Mutations in a minibinder against a Roadblock/LAMTOR2 domain-containing protein

The site on this Roadblock/LAMTOR2 domain-containing protein from Verrucomicrobiota posed a problem of mixed chemistry. Aromatic and aliphatic side chains lay among hydroxyls, amides and backbone groups, so a binder had to cover nonpolar surface without burying polar atoms unpaired. All structures and changes in binding described here were computed from modelled interfaces, and none was measured.

Target sequence: MGQFPQLNQEDLDALDVAMSELLGKSEANVALLVEKAGYLIHQCGNQEAMDATTFATLGSNAYNAVQFMAQLVNEDNFTSLYQQGERYSTLIVNVDENALLVIVFPSHLTVGSMKYYAAPAARAIGERIQLASARAPGVGLDLADLDPADVQALFRKA

Starting design, an 89-residue minibinder of three helices: MSEEEERERRRLRRRAIEISERVLRVMEEIRRESSGDDKAVVDAMELAEAKVRFARRMAAAGDPEGFRHAILNYEGLLDLLKAVLFYLR

The predicted pose of the binder on its target:
Amino acid sequence: MGQFPQLNQEDLDALDVAMSELLGKSEANVALLVEKAGYLIHQCGNQEAMDATTFATLGSNAYNAVQFMAQLVNEDNFTSLYQQGERYSTLIVNVDENALLVIVFPSHLTVGSMKYYAAPAARAIGERIQLASARAPGVGLDLADLDPADVQALFRKA
Amino acid sequence: MSEEEERERRRLRRRAIEISERVLRVMEEIRRESSGDDKAVVDAMELAEAKVRFARRMAAAGDPEGFRHAILNYEGLLDLLKAVLFYLR
């Protein structure tokens, strides 16, 4: 598995713009950018009483399990997971080989409209990640060496 | 930290260690059963190694929340790894 690249402030700002635009256009409550091992990279918006760190870990676990399920039915192009609820629904879309975009939204909004707004956001995020990777090829974030600020973010509660 | 909080911290630490050891044992079984040329299994094992490193980092904080998040991570990983092992057999 490739490593997620180190991001500078310009990269983080670009991610924030793309994710905030998604929320504004789609009326979703929260968007999380998650490294596939479970690390919460960035959050825009909020969902009442949701622990974003726990949600990112569970979302990663669920996505990984479903990705293996796709292998069992010979699906090579698994790209999204949709969980429909009565009040809130969740869409998880693949950004690239190392990242997921997790979106929580009111269930009266359709998954079709959410996918429509998520697609350009995922593309913009992926392009920014690729720019960061090209800037320093082979240098990536090692999750075992997270700095203290990142560790504290992992343990924050709503 | 209260005595009750310290008791809970110790309980969570023991649980985190216990489940991590189970995860590592299943990973070793998969390595023994795998020929090394199944891409889905290779990818799952690379992910598993990354998730173990991440869970260890969560646990390194040494507090109850870090242990809870590590345990949650390991539990999901263990379920996946059992499925991978079943797939190989």
């Amino acid at each position: 598995m490739g490593q997620f690249p180190q991001l500078n402030q310009e990269d983080l700002d670009a991610l924030d713009v793309a994710m905030s635009e998604l929320l504004g256009k789609s009326e979703a409550n929260v968007a999380l950018l998650v490294e596939k091992a479970g690390y919460l990279i960035h959050q825009c918006g909020n969902q009442e009483a949701m622990d974003a760190t726990t949600f990112a870990t569970l979302g990663s676990n669920a996505y990984n399990a479903v990705q293996f399920m796709a292998q069992l039915v010979n699906e090579d192009n698994f790209t999204s997971l949709y969980q429909q609820g009565e009040r809130y629904s969740t869409l998880i879309v693949n950004v690239d080989e190392n990242a997921l975009l997790v979106i929580v939204f009111p269930s009266h909004l359709t998954v079709g409209s959410m996918k429509y707004y998520a697609a350009p956001a995922a593309r913009a995020i992926g392009e920014r990640i690729q720019l960061a990777s090209a800037r320093a090829p082979g240098v990536g974030l090692d999750l075992a060496d997270l700095d203290p600020a990142d560790v504290q973010a992992l343990f924050r509660k709503a | 930290m209260s005595e009750e909080e310290e008791r809970e911290r110790r309980r969570l630490r023991r649980r985190a260690i216990e489940i991590s050891e189970r995860v590592l044992r299943v990973m070793e079984e998969i390595r023994r059963e795998s020929s090394g040329d199944d891409k889905a299994v290779v990818d799952a094992m690379e992910l598993a190694e990354a998730k173990v490193r991440f869970a260890r980092r969560m646990a390194a904080a040494g507090d109850p929340e870090g242990f809870r998040h590590a345990i949650l991570n390991y539990e999901g990983l263990l379920d996946l790894l059992k499925a991978v092992l079943f797939y190989l057999r």

Each trial applied mutations to the best binder so far, called the baseline, and was compared with it.

Trial 1 combined L47->G in helix 2 with N73->R in helix 3. The starting design could not be placed reliably on the target, so none of its residues had assignable contacts. Predicted affinity was lower, and the mutant's placement was also uncertain. Glycine may have destabilized the helix.

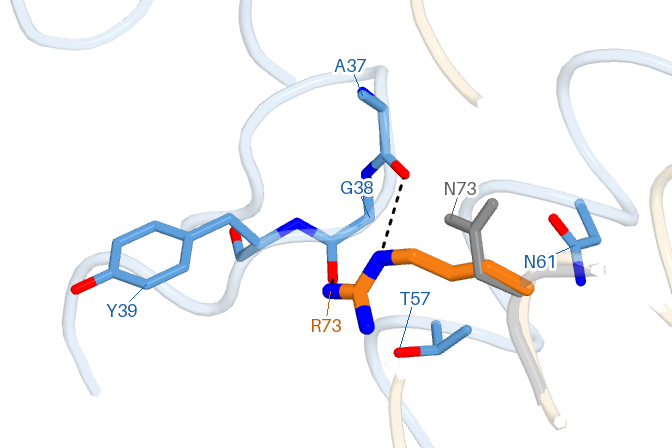
N73->R near target A37, G38, Y39, T57 and N61, with the old binder laid onto the new pose, the old side chain gray, the new one orange and target residues blue. In every panel, a dashed line is a polar contact in that particular model; some don't hold up in repeat predictions, and the text doesn't count them.

Trial 2 made R53->Y and F54->L in helix 2 and N73->Y in helix 3. These lowered predicted affinity. The binder had lost a charge and redistributed its aromatic rings, but no dependable interface emerged to explain the result.

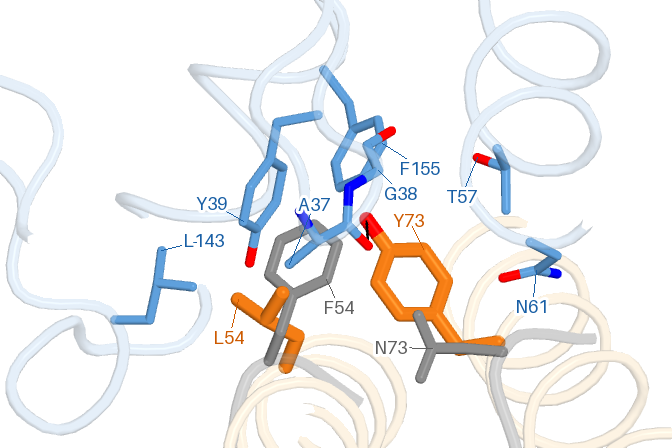
F54->L and N73->Y with target A37, G38, Y39, T57, N61, L143 and F155.

In trial 3, E46->F and M58->L made helix 2 more hydrophobic. Predicted affinity was about the same, and the binding mode remained unresolved.

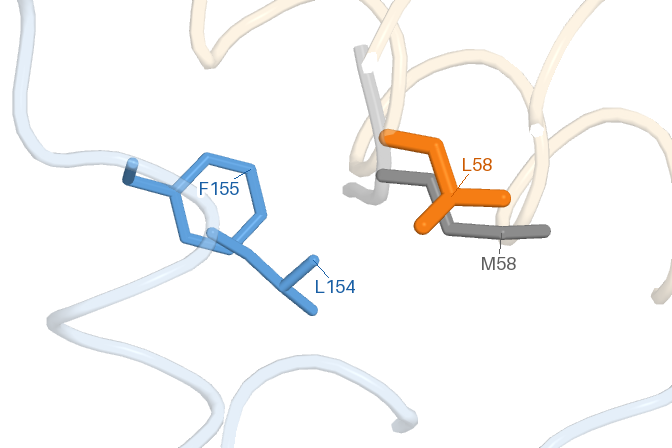
M58->L with target L154 and F155.

Trial 4 added hydroxyls to helix 2 through F54->Y and A61->S, and removed an acid from helix 3 through E65->I. Predicted affinity hardly moved, and contacts still could not be assigned.

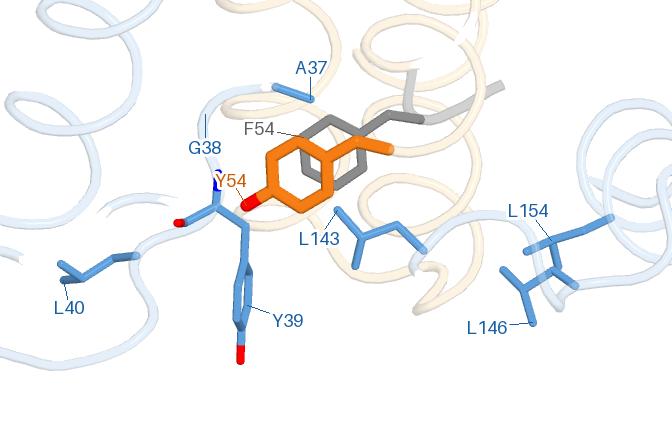
F54->Y with target A37, G38, Y39 and L143.

Trial 5 joined F54->Y with two larger aromatic side chains in helix 3, H69->Y and L72->F. The result was lower predicted affinity. Without a reliable complex, the cause remained open.

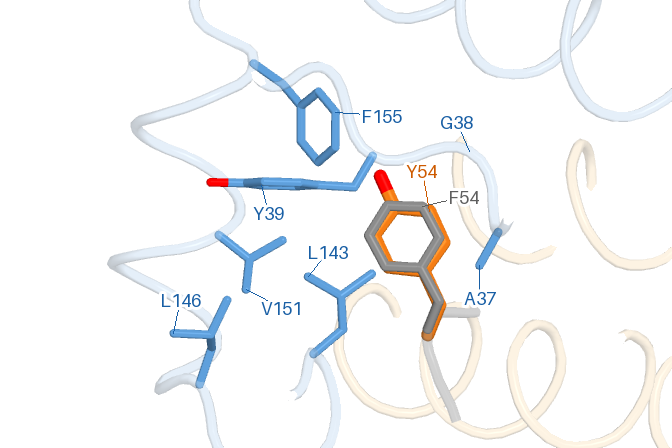
F54->Y with target A37, G38, Y39, L143 and F155.

Trial 6 placed adjacent acids in helix 2, A50->E and K51->E, and shortened a helix 3 side chain with L80->A. Predicted affinity fell. Charge reversal or lost nonpolar surface could have contributed, although the geometry was too uncertain to tell.

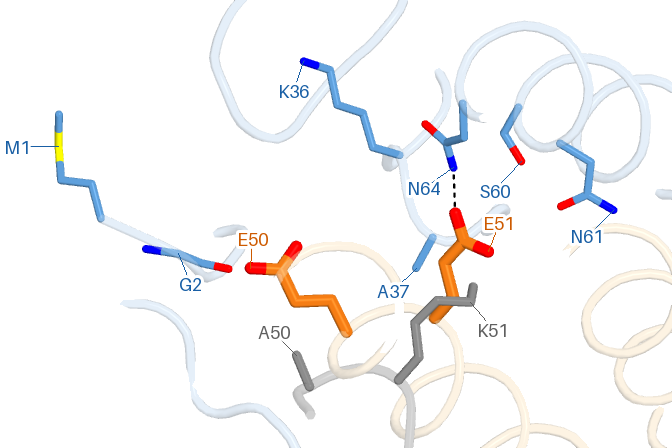
K51->E and A50->E with target M1, K36, A37, S60, N61 and N64.

Trial 7 rearranged charges through K51->L in helix 2 and E65->R and G76->E in helix 3. This binder had lower predicted affinity and no settled orientation. Like the preceding variant it lacked K51, a possible shared cause.

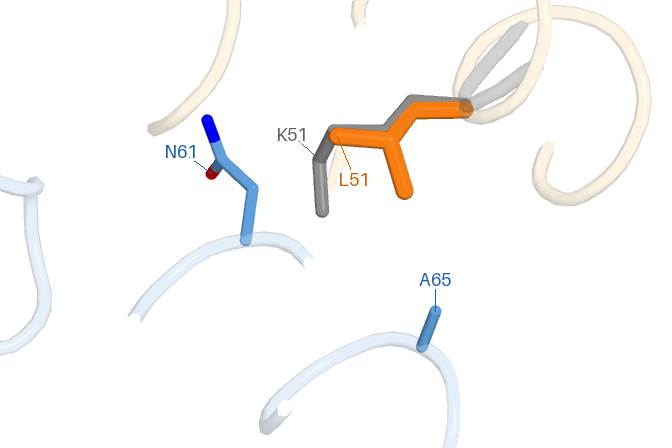
K51->L with target N61 and A65, the old binder superposed on the new pose.

Trial 8 made M58->Q in helix 2 and K82->E in helix 3, again in the starting design. Predicted affinity was higher, and both mutations entered the baseline. The binder could now be placed with confidence: Q58 grazed target T57, while E82 had no lasting partner on the target. So little contact did not explain the gain, although the changed polarity and charge may have favored one orientation.

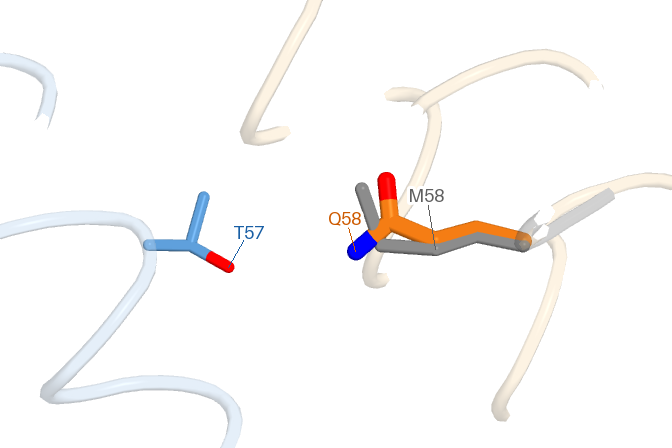
M58->Q with target T57, the old binder superposed on the new pose.

Trial 9 combined L47->M, F54->L and N73->V. In the baseline, L47 rested against target N64, F54 covered target A37, G38, Y39 and L143, and N73 brushed target A37, T57 and N61. Predicted affinity rose, and all three were retained. M47 reached target M1 and K36 as well as N64, L54 lay mainly over target A37, G38 and Y39, and V73 sat against target T57. The backbone of binder L72 gained a hydrogen bond to target N61, while binder H69 lost one to target T54. The longer, flexible methionine and compact valine plausibly fitted better, but no mutation was tested alone.

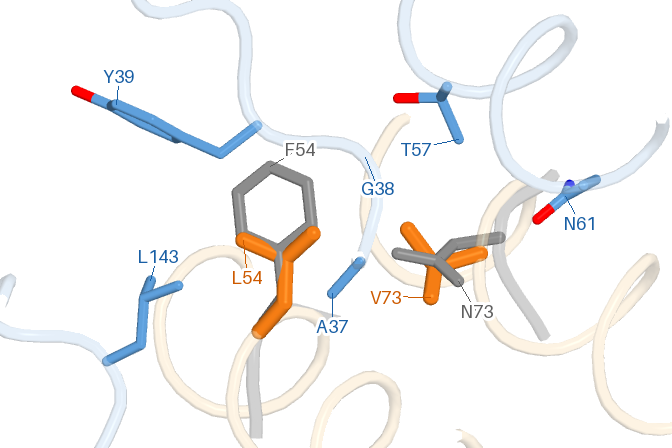
F54->L and N73->V with target A37, G38, Y39, T57, N61 and L143.

Trial 10 made E28->D in helix 1 and Y74->W and F86->M in helix 3. Of the old residues, only Y74 reached the target, lightly touching its F155. Predicted affinity was essentially unchanged, and the baseline stood. None of the new side chains held a target contact, consistent with positions outside the main interface.

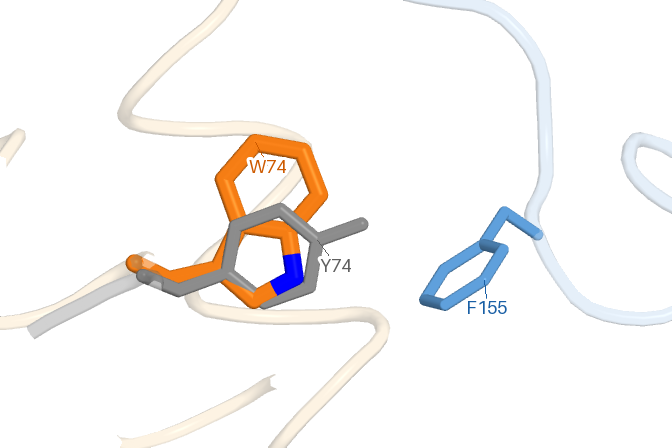
Y74->W with target F155.

Trial 11 removed two charges from helix 2 with K39->G and E46->Q. K39 had no stable target contact, whereas E46 hydrogen-bonded to the backbone of target M1. There was little change in predicted affinity, and neither mutation was kept. Q46 only skimmed M1, suggesting that this bond to the target's chain end contributed little.

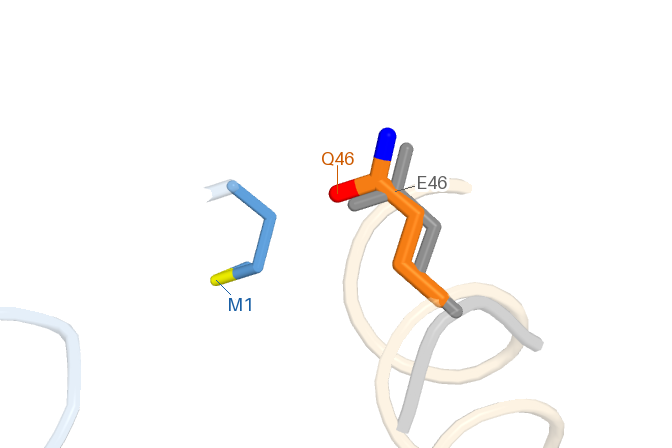
E46->Q with target M1.

Trial 12 introduced A40->H, K51->H and G76->S. A40 lay against target F68 and Q71, and G76 made glancing contact with target N61. K51 rested on target A37 and hydrogen-bonded to its backbone and to target S60 and N61. Predicted affinity was far lower, and the binder lost its defined placement. Histidine probably lacked the reach and the charged amine needed to bridge those polar groups, which agreed with the losses in trials 6 and 7. Crowding at binder positions 40 and 76 could also have contributed.

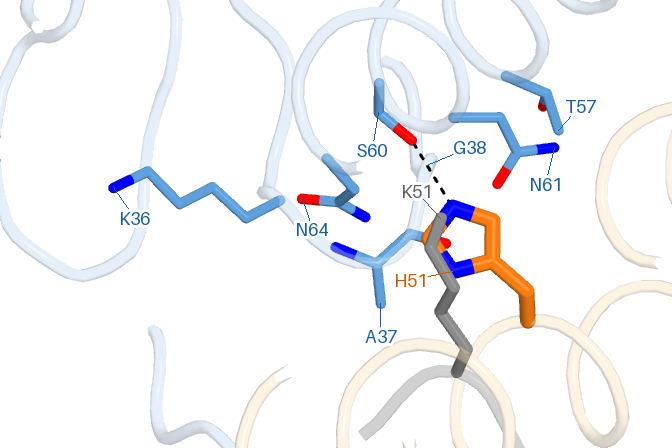
K51->H with target K36, A37, G38, T57, S60, N61 and N64.

Trial 13 made A40->L and D43->K in helix 2, where A40 met target F68 and Q71 and D43 had no persistent contact. Predicted affinity was lower. L40 kept both partners and K43 just reached target Q71, but binder M47 lost its contact with target M1. A bulkier residue at position 40 may have displaced the helix, as histidine might have done, although the charge reversal was an equally untested explanation.

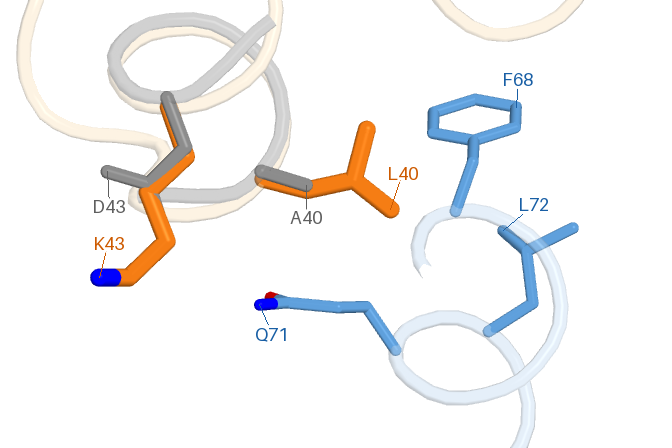
A40->L and D43->K with target F68, Q71 and L72.

Trial 14 paired I30->V in helix 1 with F86->M in helix 3, at positions with no regular target contact. The pair gave higher predicted affinity and was carried forward. Neither new residue engaged the target, so contacts did not account for the gain. F86->M had been part of a neutral set in trial 10, which hinted at a role for V30 or the combination without establishing it.

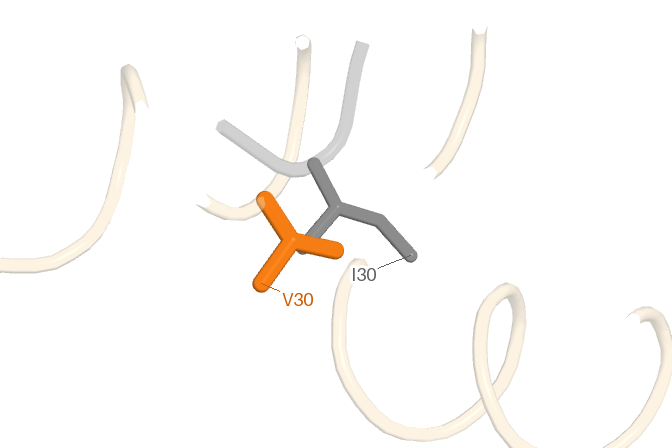
I30->V, with no target residue close enough to draw.

Trial 15 changed one residue in each helix through L24->E, A61->R and L77->A. None of the three had been in steady contact with the target. Predicted affinity was far higher, and this design became the baseline. The new residues also stayed off the target, but binder H69 now pressed against target T57 and hydrogen-bonded to it and to the backbone of target G38. A remaining contact between binder L54 and target L143 disappeared. Altered packing within the bundle may have seated H69 more favorably, an indirect effect that could not be assigned to one mutation.

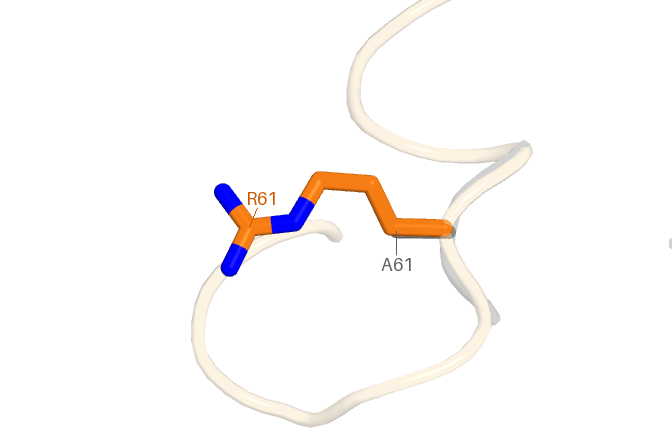
A61->R, with no target residue close enough to draw.

Trial 16 combined R32->A in helix 1, G62->N in the loop before helix 3, and Y74->W. None of the old residues consistently touched the target in this baseline. Predicted affinity stayed about level, and the mutations were dropped. N62 met target L154, W74 lay against target F155, and binder R13 gained a hydrogen bond to the backbone of target L154. The cost of ordering the target's tail may have offset these added contacts.

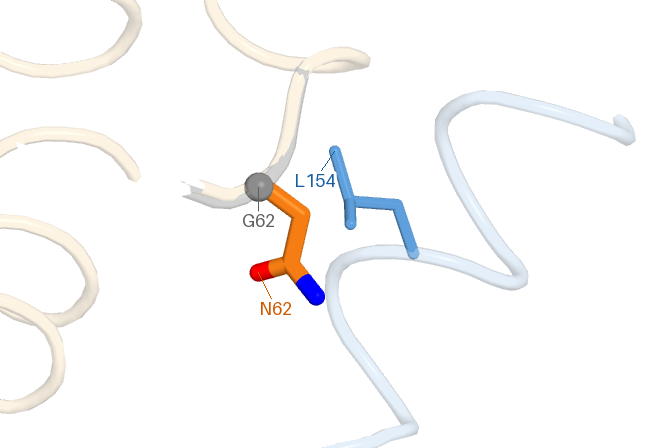
G62->N with target L154.

Trial 17 paired G62->N with R15->E in helix 1, replacing residues that lacked stable target contacts. Predicted affinity was similar, and the baseline was retained. Neither new residue held on to the target, suggesting that the earlier contact of N62 with target L154 was marginal.

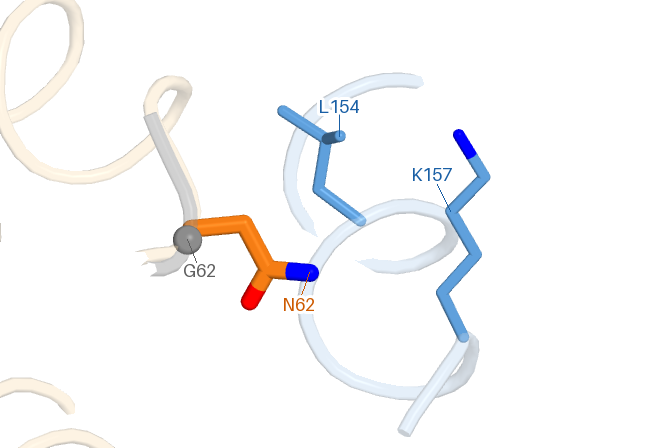
G62->N with target L154 and K157.

The best design overall came from trial 15, with a confidently modelled interface and far higher predicted affinity than the start. It carried L24->E, I30->V, L47->M, F54->L, M58->Q, A61->R, N73->V, L77->A, K82->E and F86->M.

Final sequence: MSEEEERERRRLRRRAIEISERVERVMEEVRRESSGDDKAVVDAMEMAEAKVRLARRQAARGDPEGFRHAILVYEGALDLLEAVLMYLR

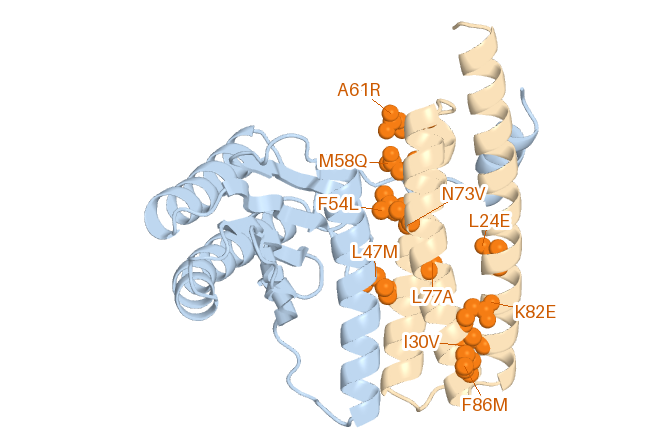
The final complex, with the target pale blue, the binder pale orange and side chains that differ from the start as orange spheres.

The predictions favored a binder with well-placed hydrogen bonds surrounded by nonpolar packing. At the polar center, a long lysine at binder position 51 linked target S60, N61 and the A37 backbone, while a histidine at 69 linked target T57 and the G38 backbone. Binder L72 covered target T54, T57 and L58 and offered its backbone to target N61. Alongside these, the favored combination was a flexible methionine at 47, a leucine at 54 and a small nonpolar valine at 73.

Two target phenylalanines drew much of the remaining packing. F68 was covered by binder A40, A44, L80, A83, V84 and Y87, and F155 by binder R13, I17, A59 and F67, mostly small or hydrophobic side chains. Although mutations were only tested in groups, the predictions argued against replacing K51 or enlarging A40, and gave no reward for extra contacts with the target's tail. They also favored some changes away from the interface, most strongly those accompanied by closer engagement of H69.